The starting design is a helical minibinder of 93 residues, set against a glutaredoxin-like domain from Microbacterium.

Target sequence: MITLTLIGKPDCHLCDVASDVVDAVVAELPDALAEDMEITELSILDNPALYEKYWEKIPVLLIDGELHGHWRISPDRLRDALAEKAAGSSTTAGAGTAAAALAQESAEAQDSPAQD

Starting binder sequence: GPSPEQQAIKKALEEEIEDTLEDVADARRAIVHMTKDPTYLAKVRSILAQQEAILEKLLVPDPTEAYLRNALNEARALRVKVEKLYAAVKAAQ

Here is the predicted structure of the unmutated complex.
Amino acid sequence: MITLTLIGKPDCHLCDVASDVVDAVVAELPDALAEDMEITELSILDNPALYEKYWEKIPVLLIDGELHGHWRISPDRLRDALAEKAAGSSTTAGAGTAAAALAQESAEAQDSPAQD
Amino acid sequence: GPSPEQQAIKKALEEEIEDTLEDVADARRAIVHMTKDPTYLAKVRSILAQQEAILEKLLVPDPTEAYLRNALNEARALRVKVEKLYAAVKAAQ
Repeated sequence: MITLTLIGKPDCHLCDVASDVVDAVVAELPDALAEDMEITELSILDNPALYEKYWEKIPVLLIDGELHGHWRISPDRLRDALAEKAAGSSTTAGAGTAAAALAQESAEAQDSPAQD
Repeated sequence: GPSPEQQAIKKALEEEIEDTLEDVADARRAIVHMTKDPTYLAKVRSILAQQEAILEKLLVPDPTEAYLRNALNEARALRVKVEKLYAAVKAAQ
């Protein structure tokens, strides 16, 4: 299961546009992949920790808890990221899942928010 | 429609606008961790509103190159403003 988390606030046009992009991309996915998606929308106004972390960058989209993008969400980049997640999940199941997961977490946890 | 070269120029302008606004956001984050002074924090909120207005311009469909160059000029001016604010806050410490 792939979790998409969109962090924003009410009365935010950028957030509404990002939400529309996420919905459109997920609606275009093959049924098997779309059924494996969970979309969660959170508001920085409901959670002080989210406010502290994201107030200057909303809307923010996380994929499985990792920063994917902020402000403007590219449909093409999102499609590519979801295809990579789906392919990595299948390939990893046959080829050493733990090592791939650890490498991904190390890259996210380490150097910079500028990871691709 | 626009040529591949013109599309590439517009995409590069949009990327540069967002890169410039990243600098603005980073400076604002630093300022709010440096001070509790409500006068400085009010200026931070004003700069955030100006950044949001610039980002809204990037939602306009099929913008002209001139439109994007004007938005880039606005983003660069905002970066200068926040850098001056950052320096003022740092000097007040």

The binder rests on the target with its first two helices. Binder L21, A25, Q51 and L55 gather around target W71, while binder V32, V44 and L48 cover target W55. Binder E14 and E18 pair with target R72, and binder E56 and L59 meet the target helix carrying H13 and L14. All structures and changes in binding described here are predictions, with nothing measured. Each variant is compared with its parent, the best design so far.

## Variant 1: E14->G/E56->D

Binder E14 forms a salt bridge with target R72, and binder E56 hydrogen-bonds to and leans on target H13. The pair is computed to be strongly unfavorable. No reliable pose emerges. Glycine removes a charge and may loosen the helix, while aspartate has less reach, but their effects cannot be separated.

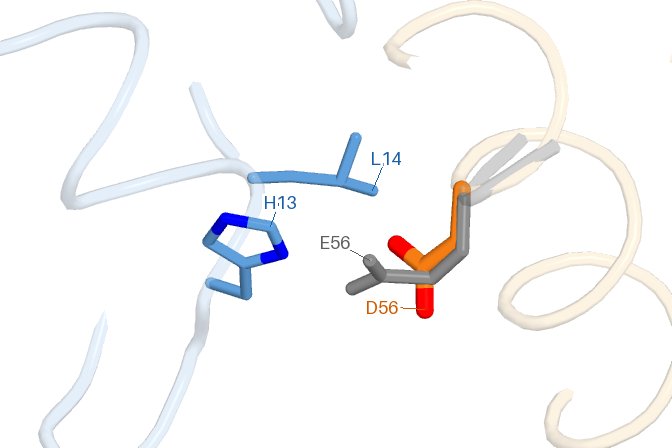
Binder E56->D near target H13 and L14, overlaid on the parent's pose, with the old side chain gray, the new one orange and target residues blue. These views use one predicted model apiece and draw its polar contacts as dashes; the text follows the consensus of the predictions, so the two can differ.

## Variant 2: L21->W

Binder L21, in the first helix, lies against target W71. With tryptophan here, the design is predicted to bind far more weakly. Its placement becomes uncertain, perhaps because the bulky ring cannot fit the space leucine occupies.

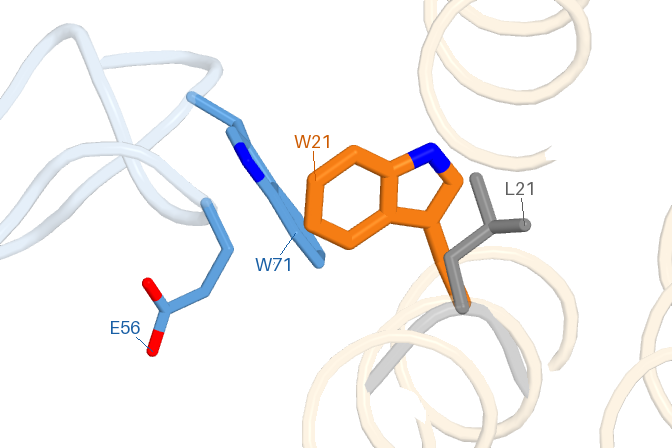
Binder L21->W beside target E56 and W71, overlaid on the parent's pose.

## Variant 3: P2->L/P38->E

Neither binder P2, in a loop, nor P38, in the second helix, has a lasting target contact. Predicted binding is essentially unchanged, and the parent stays. The new residues also remain off the interface, and a salt bridge appearing between binder E52 and target K9 brings no evident benefit.

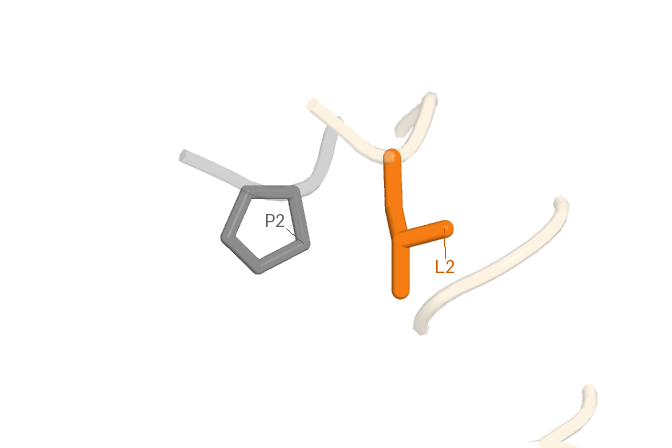
Binder P2->L, with no target residue near enough to draw.

## Variant 4: R29->G/E52->V

Binder R29 hydrogen-bonds to the backbone of target K53 and touches target E56, while binder E52 only grazes target K9. The result is a large predicted loss, with no dependable pose. Removing arginine's contacts is a plausible cause, though both new residues are also poorer helix formers.

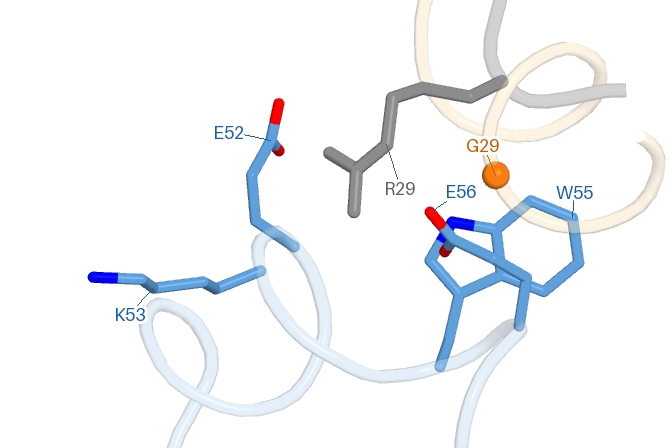
Binder R29->G with target E52, K53, W55 and E56, overlaid on the parent's pose.

## Variant 5: Y40->D/E52->Y

In the binder's second helix, Y40 has no regular target partner and E52 just brushes target K9. The modelled interface improves, and both substitutions carry forward.

Binder Y52 nestles against target L14, I58 and W71 and hydrogen-bonds to the backbone of target E56 and I58. Binder E56 also reaches target L14, although binder A25 and Q51 lose touch with target W71. Since D40 stays off the interface, tyrosine is the likelier contributor, offering a ring for the nonpolar patch and a hydroxyl for the backbone.

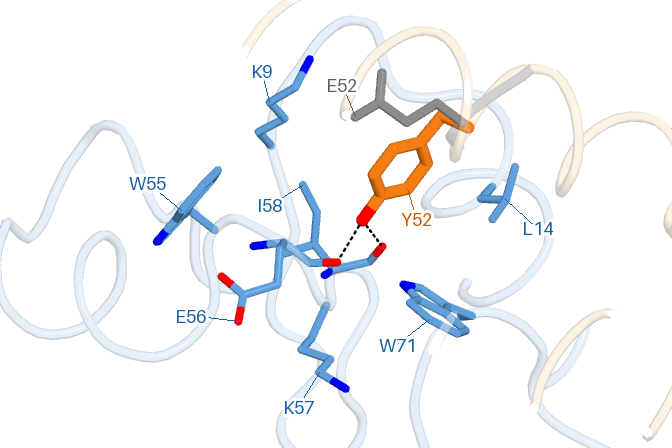
Binder E52->Y among target K9, L14, W55, E56, K57, I58 and W71.

## Variant 6: E56->D/L59->K

Binder E56 and L59 both rest on target H13 and L14; E56 also hydrogen-bonds to that histidine, and L59 reaches target V17. This variant underperforms badly in silico and finds no settled pose. Putting a charge on a hydrophobic patch is probably costly, and the shortened acid may add to the penalty.

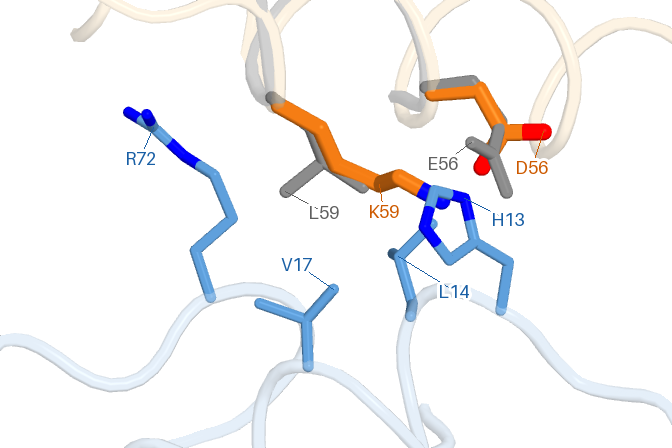
Binder E56->D/L59->K near target H13, L14, V17 and R72, overlaid on the parent's pose.

## Variant 7: Q50->E/Q51->M

Binder Q50 makes no consistent target contact, while its neighbor Q51 now hydrogen-bonds to the backbone of target E56. The pair yields a predicted gain and becomes the parent. Binder M51 trades that bond for contact with target W71, and binder A25 returns to the same ring. Flexible, nonpolar methionine plausibly suits the tryptophan, though an indirect contribution from binder E50 cannot be excluded.

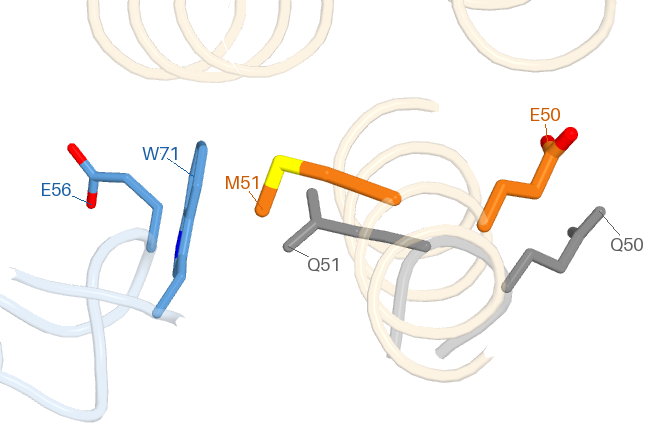
Binder Q50->E/Q51->M with target E56 and W71.

## Variant 8: A25->N

Binder A25, in the first helix, sits against target E56 and W71. The modelled interface deteriorates sharply. N25 still meets the tryptophan, but the binder shifts: its R29 loses hydrogen bonds to the backbone of target E52 and K53, and its Y52 loses one to the backbone of target E56. There appears to be little room beyond a methyl group.

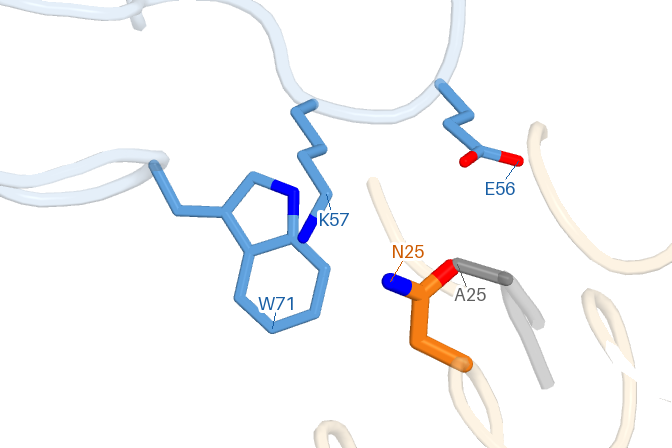
Binder A25->N beside target E56, K57 and W71.

## Variant 9: A25->Y/E56->D

Binder A25 touches target E56 and W71, and binder E56 engages target H13 and L14. Much weaker binding is predicted.

Binder Y25 contacts target W55, E56, K57 and W71 and bonds to the backbone of target Y54 and W55. Yet the pose moves, breaking binder R29's polar links to target K53 and E56 and parting binder L48 from target W55. Binder D56 keeps only the hydrogen bond to target H13. Tyrosine's added contacts may come at the expense of the overall fit, with aspartate possibly sharing the blame.

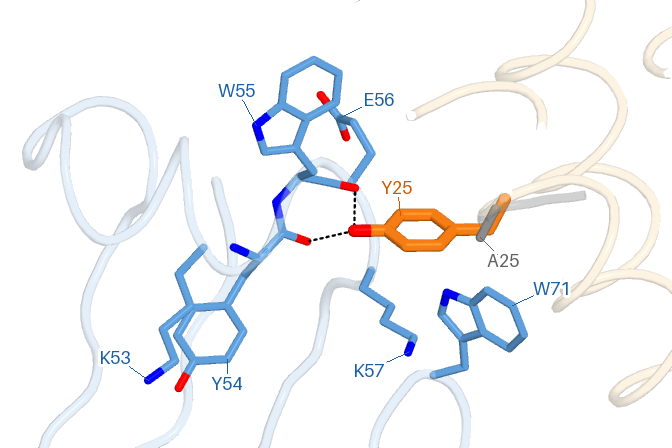
Binder A25->Y among target K53, Y54, W55, E56, K57 and W71.

## Variant 10: E56->S

Binder E56 hydrogen-bonds to target H13 and lies along both H13 and L14. Serine is computed to be highly unfavorable. It only skims target L14, and the pose changes. This lone substitution suggests that glutamate's length matters, supplying packing as well as a hydrogen bond, which also fits the variants containing aspartate here.

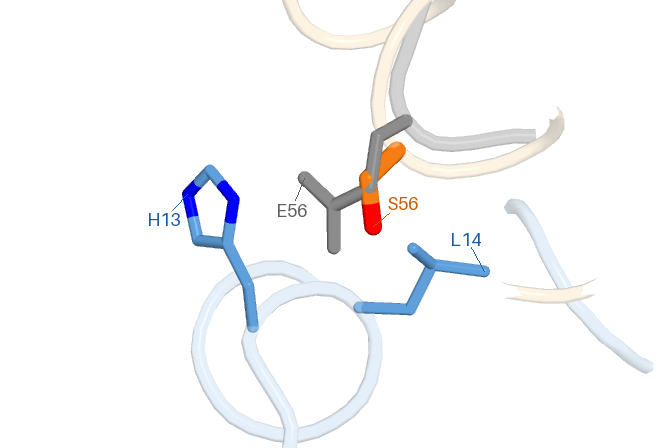
Binder E56->S next to target H13 and L14.

## Variant 11: L21->W/L58->W

Binder L21 contacts target W71, while binder L58 rests on target R72 and hydrogen-bonds to it through its own backbone. A large predicted loss follows, leaving no trustworthy pose. L21->W is already damaging alone in an earlier parent, so little can be inferred about position 58.

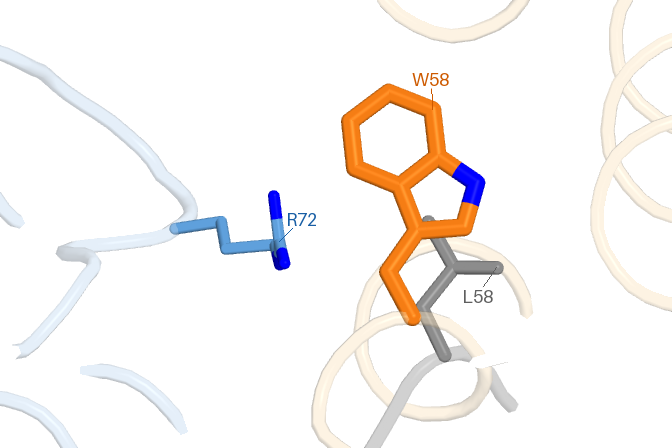
Binder L58->W near target R72.

## Variant 12: T20->I/R29->E

Binder T20 has no stable target contact; R29 bonds to the backbone of target E52 and K53 and forms a salt bridge with target E56. In silico, the variant falls far below the parent. Binder I20 remains unengaged, while E29 puts a negative charge near target E56. The pose shifts and binder A25 leaves target W71, most likely because of that repulsion.

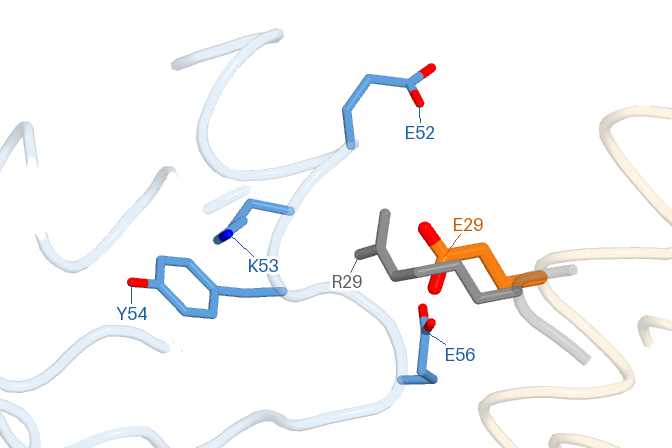
Binder R29->E with target E52, K53, Y54 and E56.

## Variant 13: I17->K/L21->M

In the binder's first helix, I17 lacks a persistent target contact and L21 presses on target W71. The variant is predicted to bind much more weakly. Without a reliable pose, contacts cannot explain why. Methionine may fit less well than leucine, or lysine may disturb the binder's own packing.

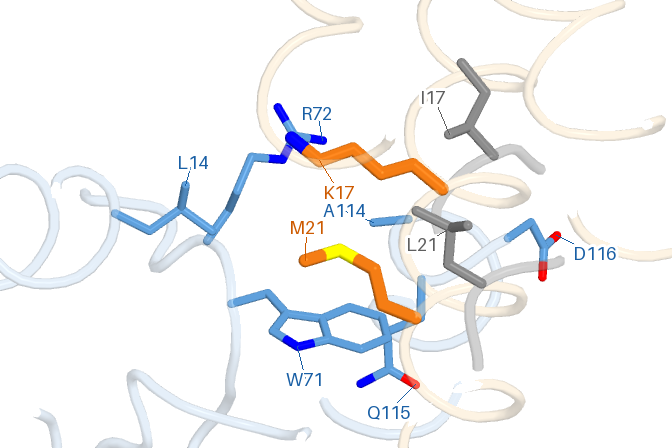
Binder I17->K/L21->M overlaid on the parent's pose, with target residues including L14, W71 and R72.

## Variant 14: Y52->H/N70->K

Binder Y52 contacts target L14, E56, I58 and W71 and bonds to the target backbone, whereas binder N70, in the third helix, is off the interface. The modelled interface deteriorates severely. Binder H52 scarcely reaches target E56, K70 finds no partner, and the pose moves. The smaller, more polar ring probably cannot span the patch that tyrosine covers.

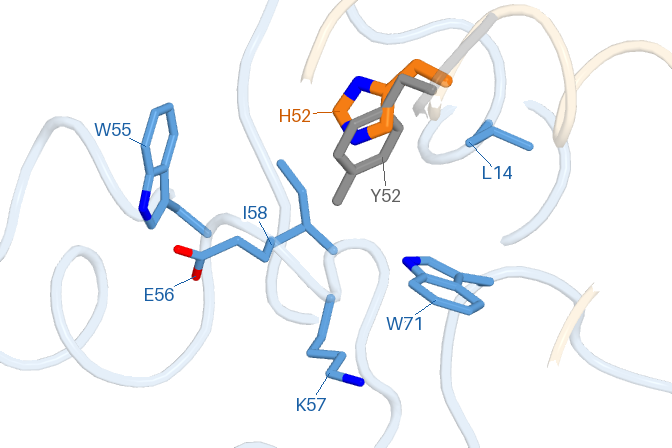
Binder Y52->H among target L14, W55, E56, K57, I58 and W71.

## Variant 15: R28->M

In the parent, binder R28 lies on target W55 and forms a salt bridge with target E56. Methionine gives a large predicted gain and is carried forward.

M28 keeps the contact with target W55, and binder R29, V32 and V44 now close around that ring too. The salt bridge disappears, as does binder Y52's bond to the backbone of target E56. A snugger nonpolar enclosure of the tryptophan seems to outweigh both.

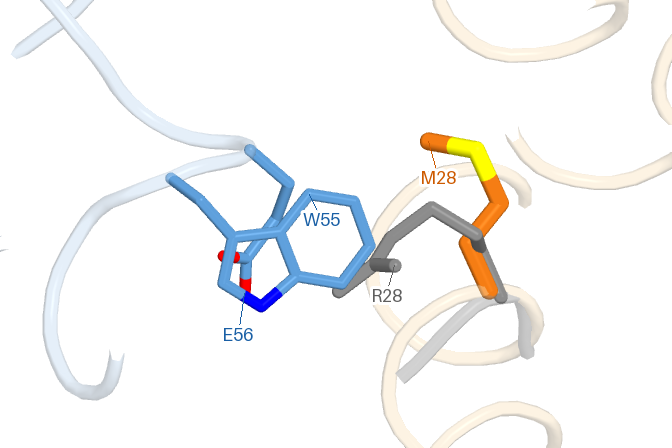
Binder R28->M beside target W55 and E56.

## Variant 16: E14->Q/L55->W

Binder E14 pairs with the charge of target R72, and binder L55 touches target L14 and W71. Together the substitutions are computed to be unfavorable. Q14 reduces the salt bridge to a hydrogen bond. Binder W55 keeps leucine's partners and extends to target R72, while binder L58 and L59 lose their packing against that arginine. Lost charge pairing, crowding or both may be responsible.

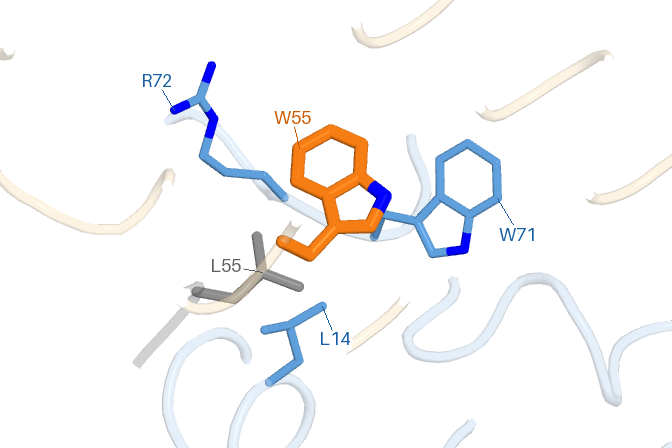
Binder L55->W with target L14, W71 and R72.

## Variant 17: E22->H/R29->K

Binder E22 forms a salt bridge with target K57, hydrogen-bonds to target H70 and touches target W71. Binder R29 engages target E52, K53, W55 and E56. The computed effect is about neutral, so the parent is retained.

Binder H22 loses the salt bridge but keeps the other partners, adding packing on target H70. Binder K29 preserves the bonds to the target backbone and the salt bridge to target E56, though not to target E52. Enough of the original chemistry apparently survives.

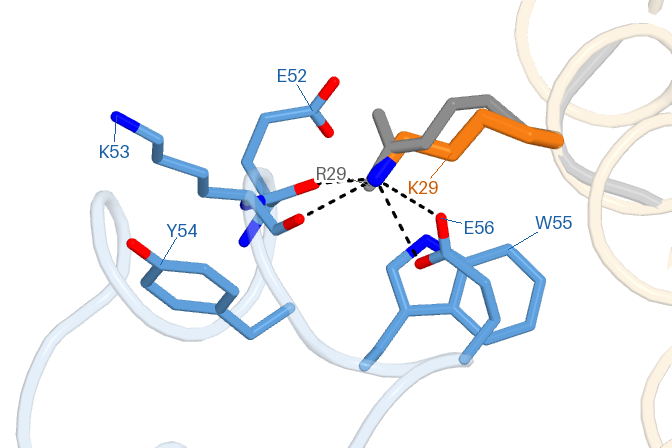
Binder R29->K near target E52, K53, Y54, W55 and E56, with the parent overlaid on the new pose.

## Variant 18: L58->V

Binder L58 meets target R72 through both side-chain packing and a backbone hydrogen bond. Predicted binding hardly changes, and the substitution is not kept. V58 retains the packing without the hydrogen bond, suggesting that this bond contributes little.

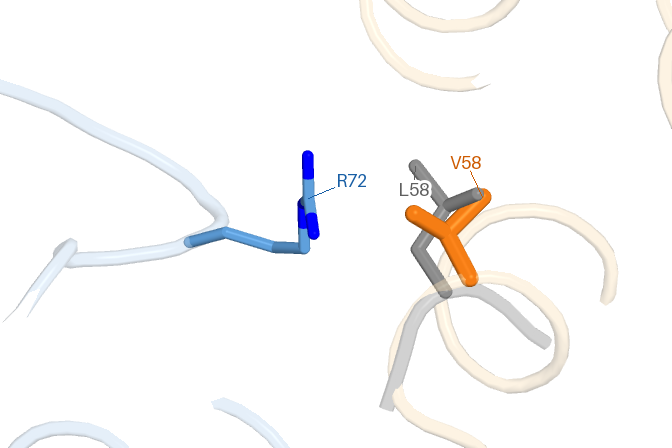
Binder L58->V beside target R72, with the parent overlaid on the new pose.

## The resulting design

The best design is variant 15, which carries R28->M/Y40->D/Q50->E/Q51->M/E52->Y. Its interface is modelled with confidence, and it is predicted to bind far more tightly than the starting design.

Final binder sequence: GPSPEQQAIKKALEEEIEDTLEDVADAMRAIVHMTKDPTDLAKVRSILAEMYAILEKLLVPDPTEAYLRNALNEARALRVKVEKLYAAVKAAQ

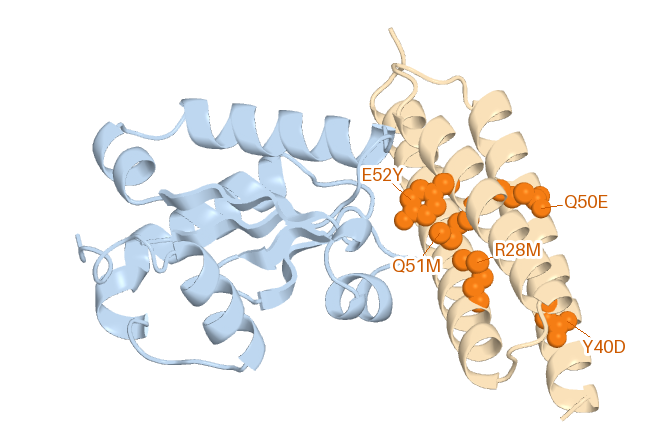
The whole final complex, with the target pale blue, the binder pale orange and side chains that differ from the start as orange spheres.

The predictions favor a binder that wraps both target tryptophans in nonpolar side chains of moderate size: binder M28, V32, V44 and L48 around target W55, and binder L21, M51 and L55 around target W71, with a small alanine at binder position 25. They also favor tyrosine at binder position 52, spanning target L14, I58 and W71 while bonding to the backbone, and leucine at 59 over target L14 and V17.

Among the binder's polar positions, the preferred pattern is a full-length glutamate at 56 for target H13, a long positive side chain at 29 for target E56 and the nearby backbone, and acids at 14 and 18 facing target R72. Binder positions 22 and 58 appear to tolerate some change.

The predictions argue most directly against enlarging binder residues 21 or 25 and shortening residue 56. With less certainty, because the substitutions come in pairs, they also disfavor an acid or glycine at 29, histidine at 52, tryptophan at 55 and lysine at 59.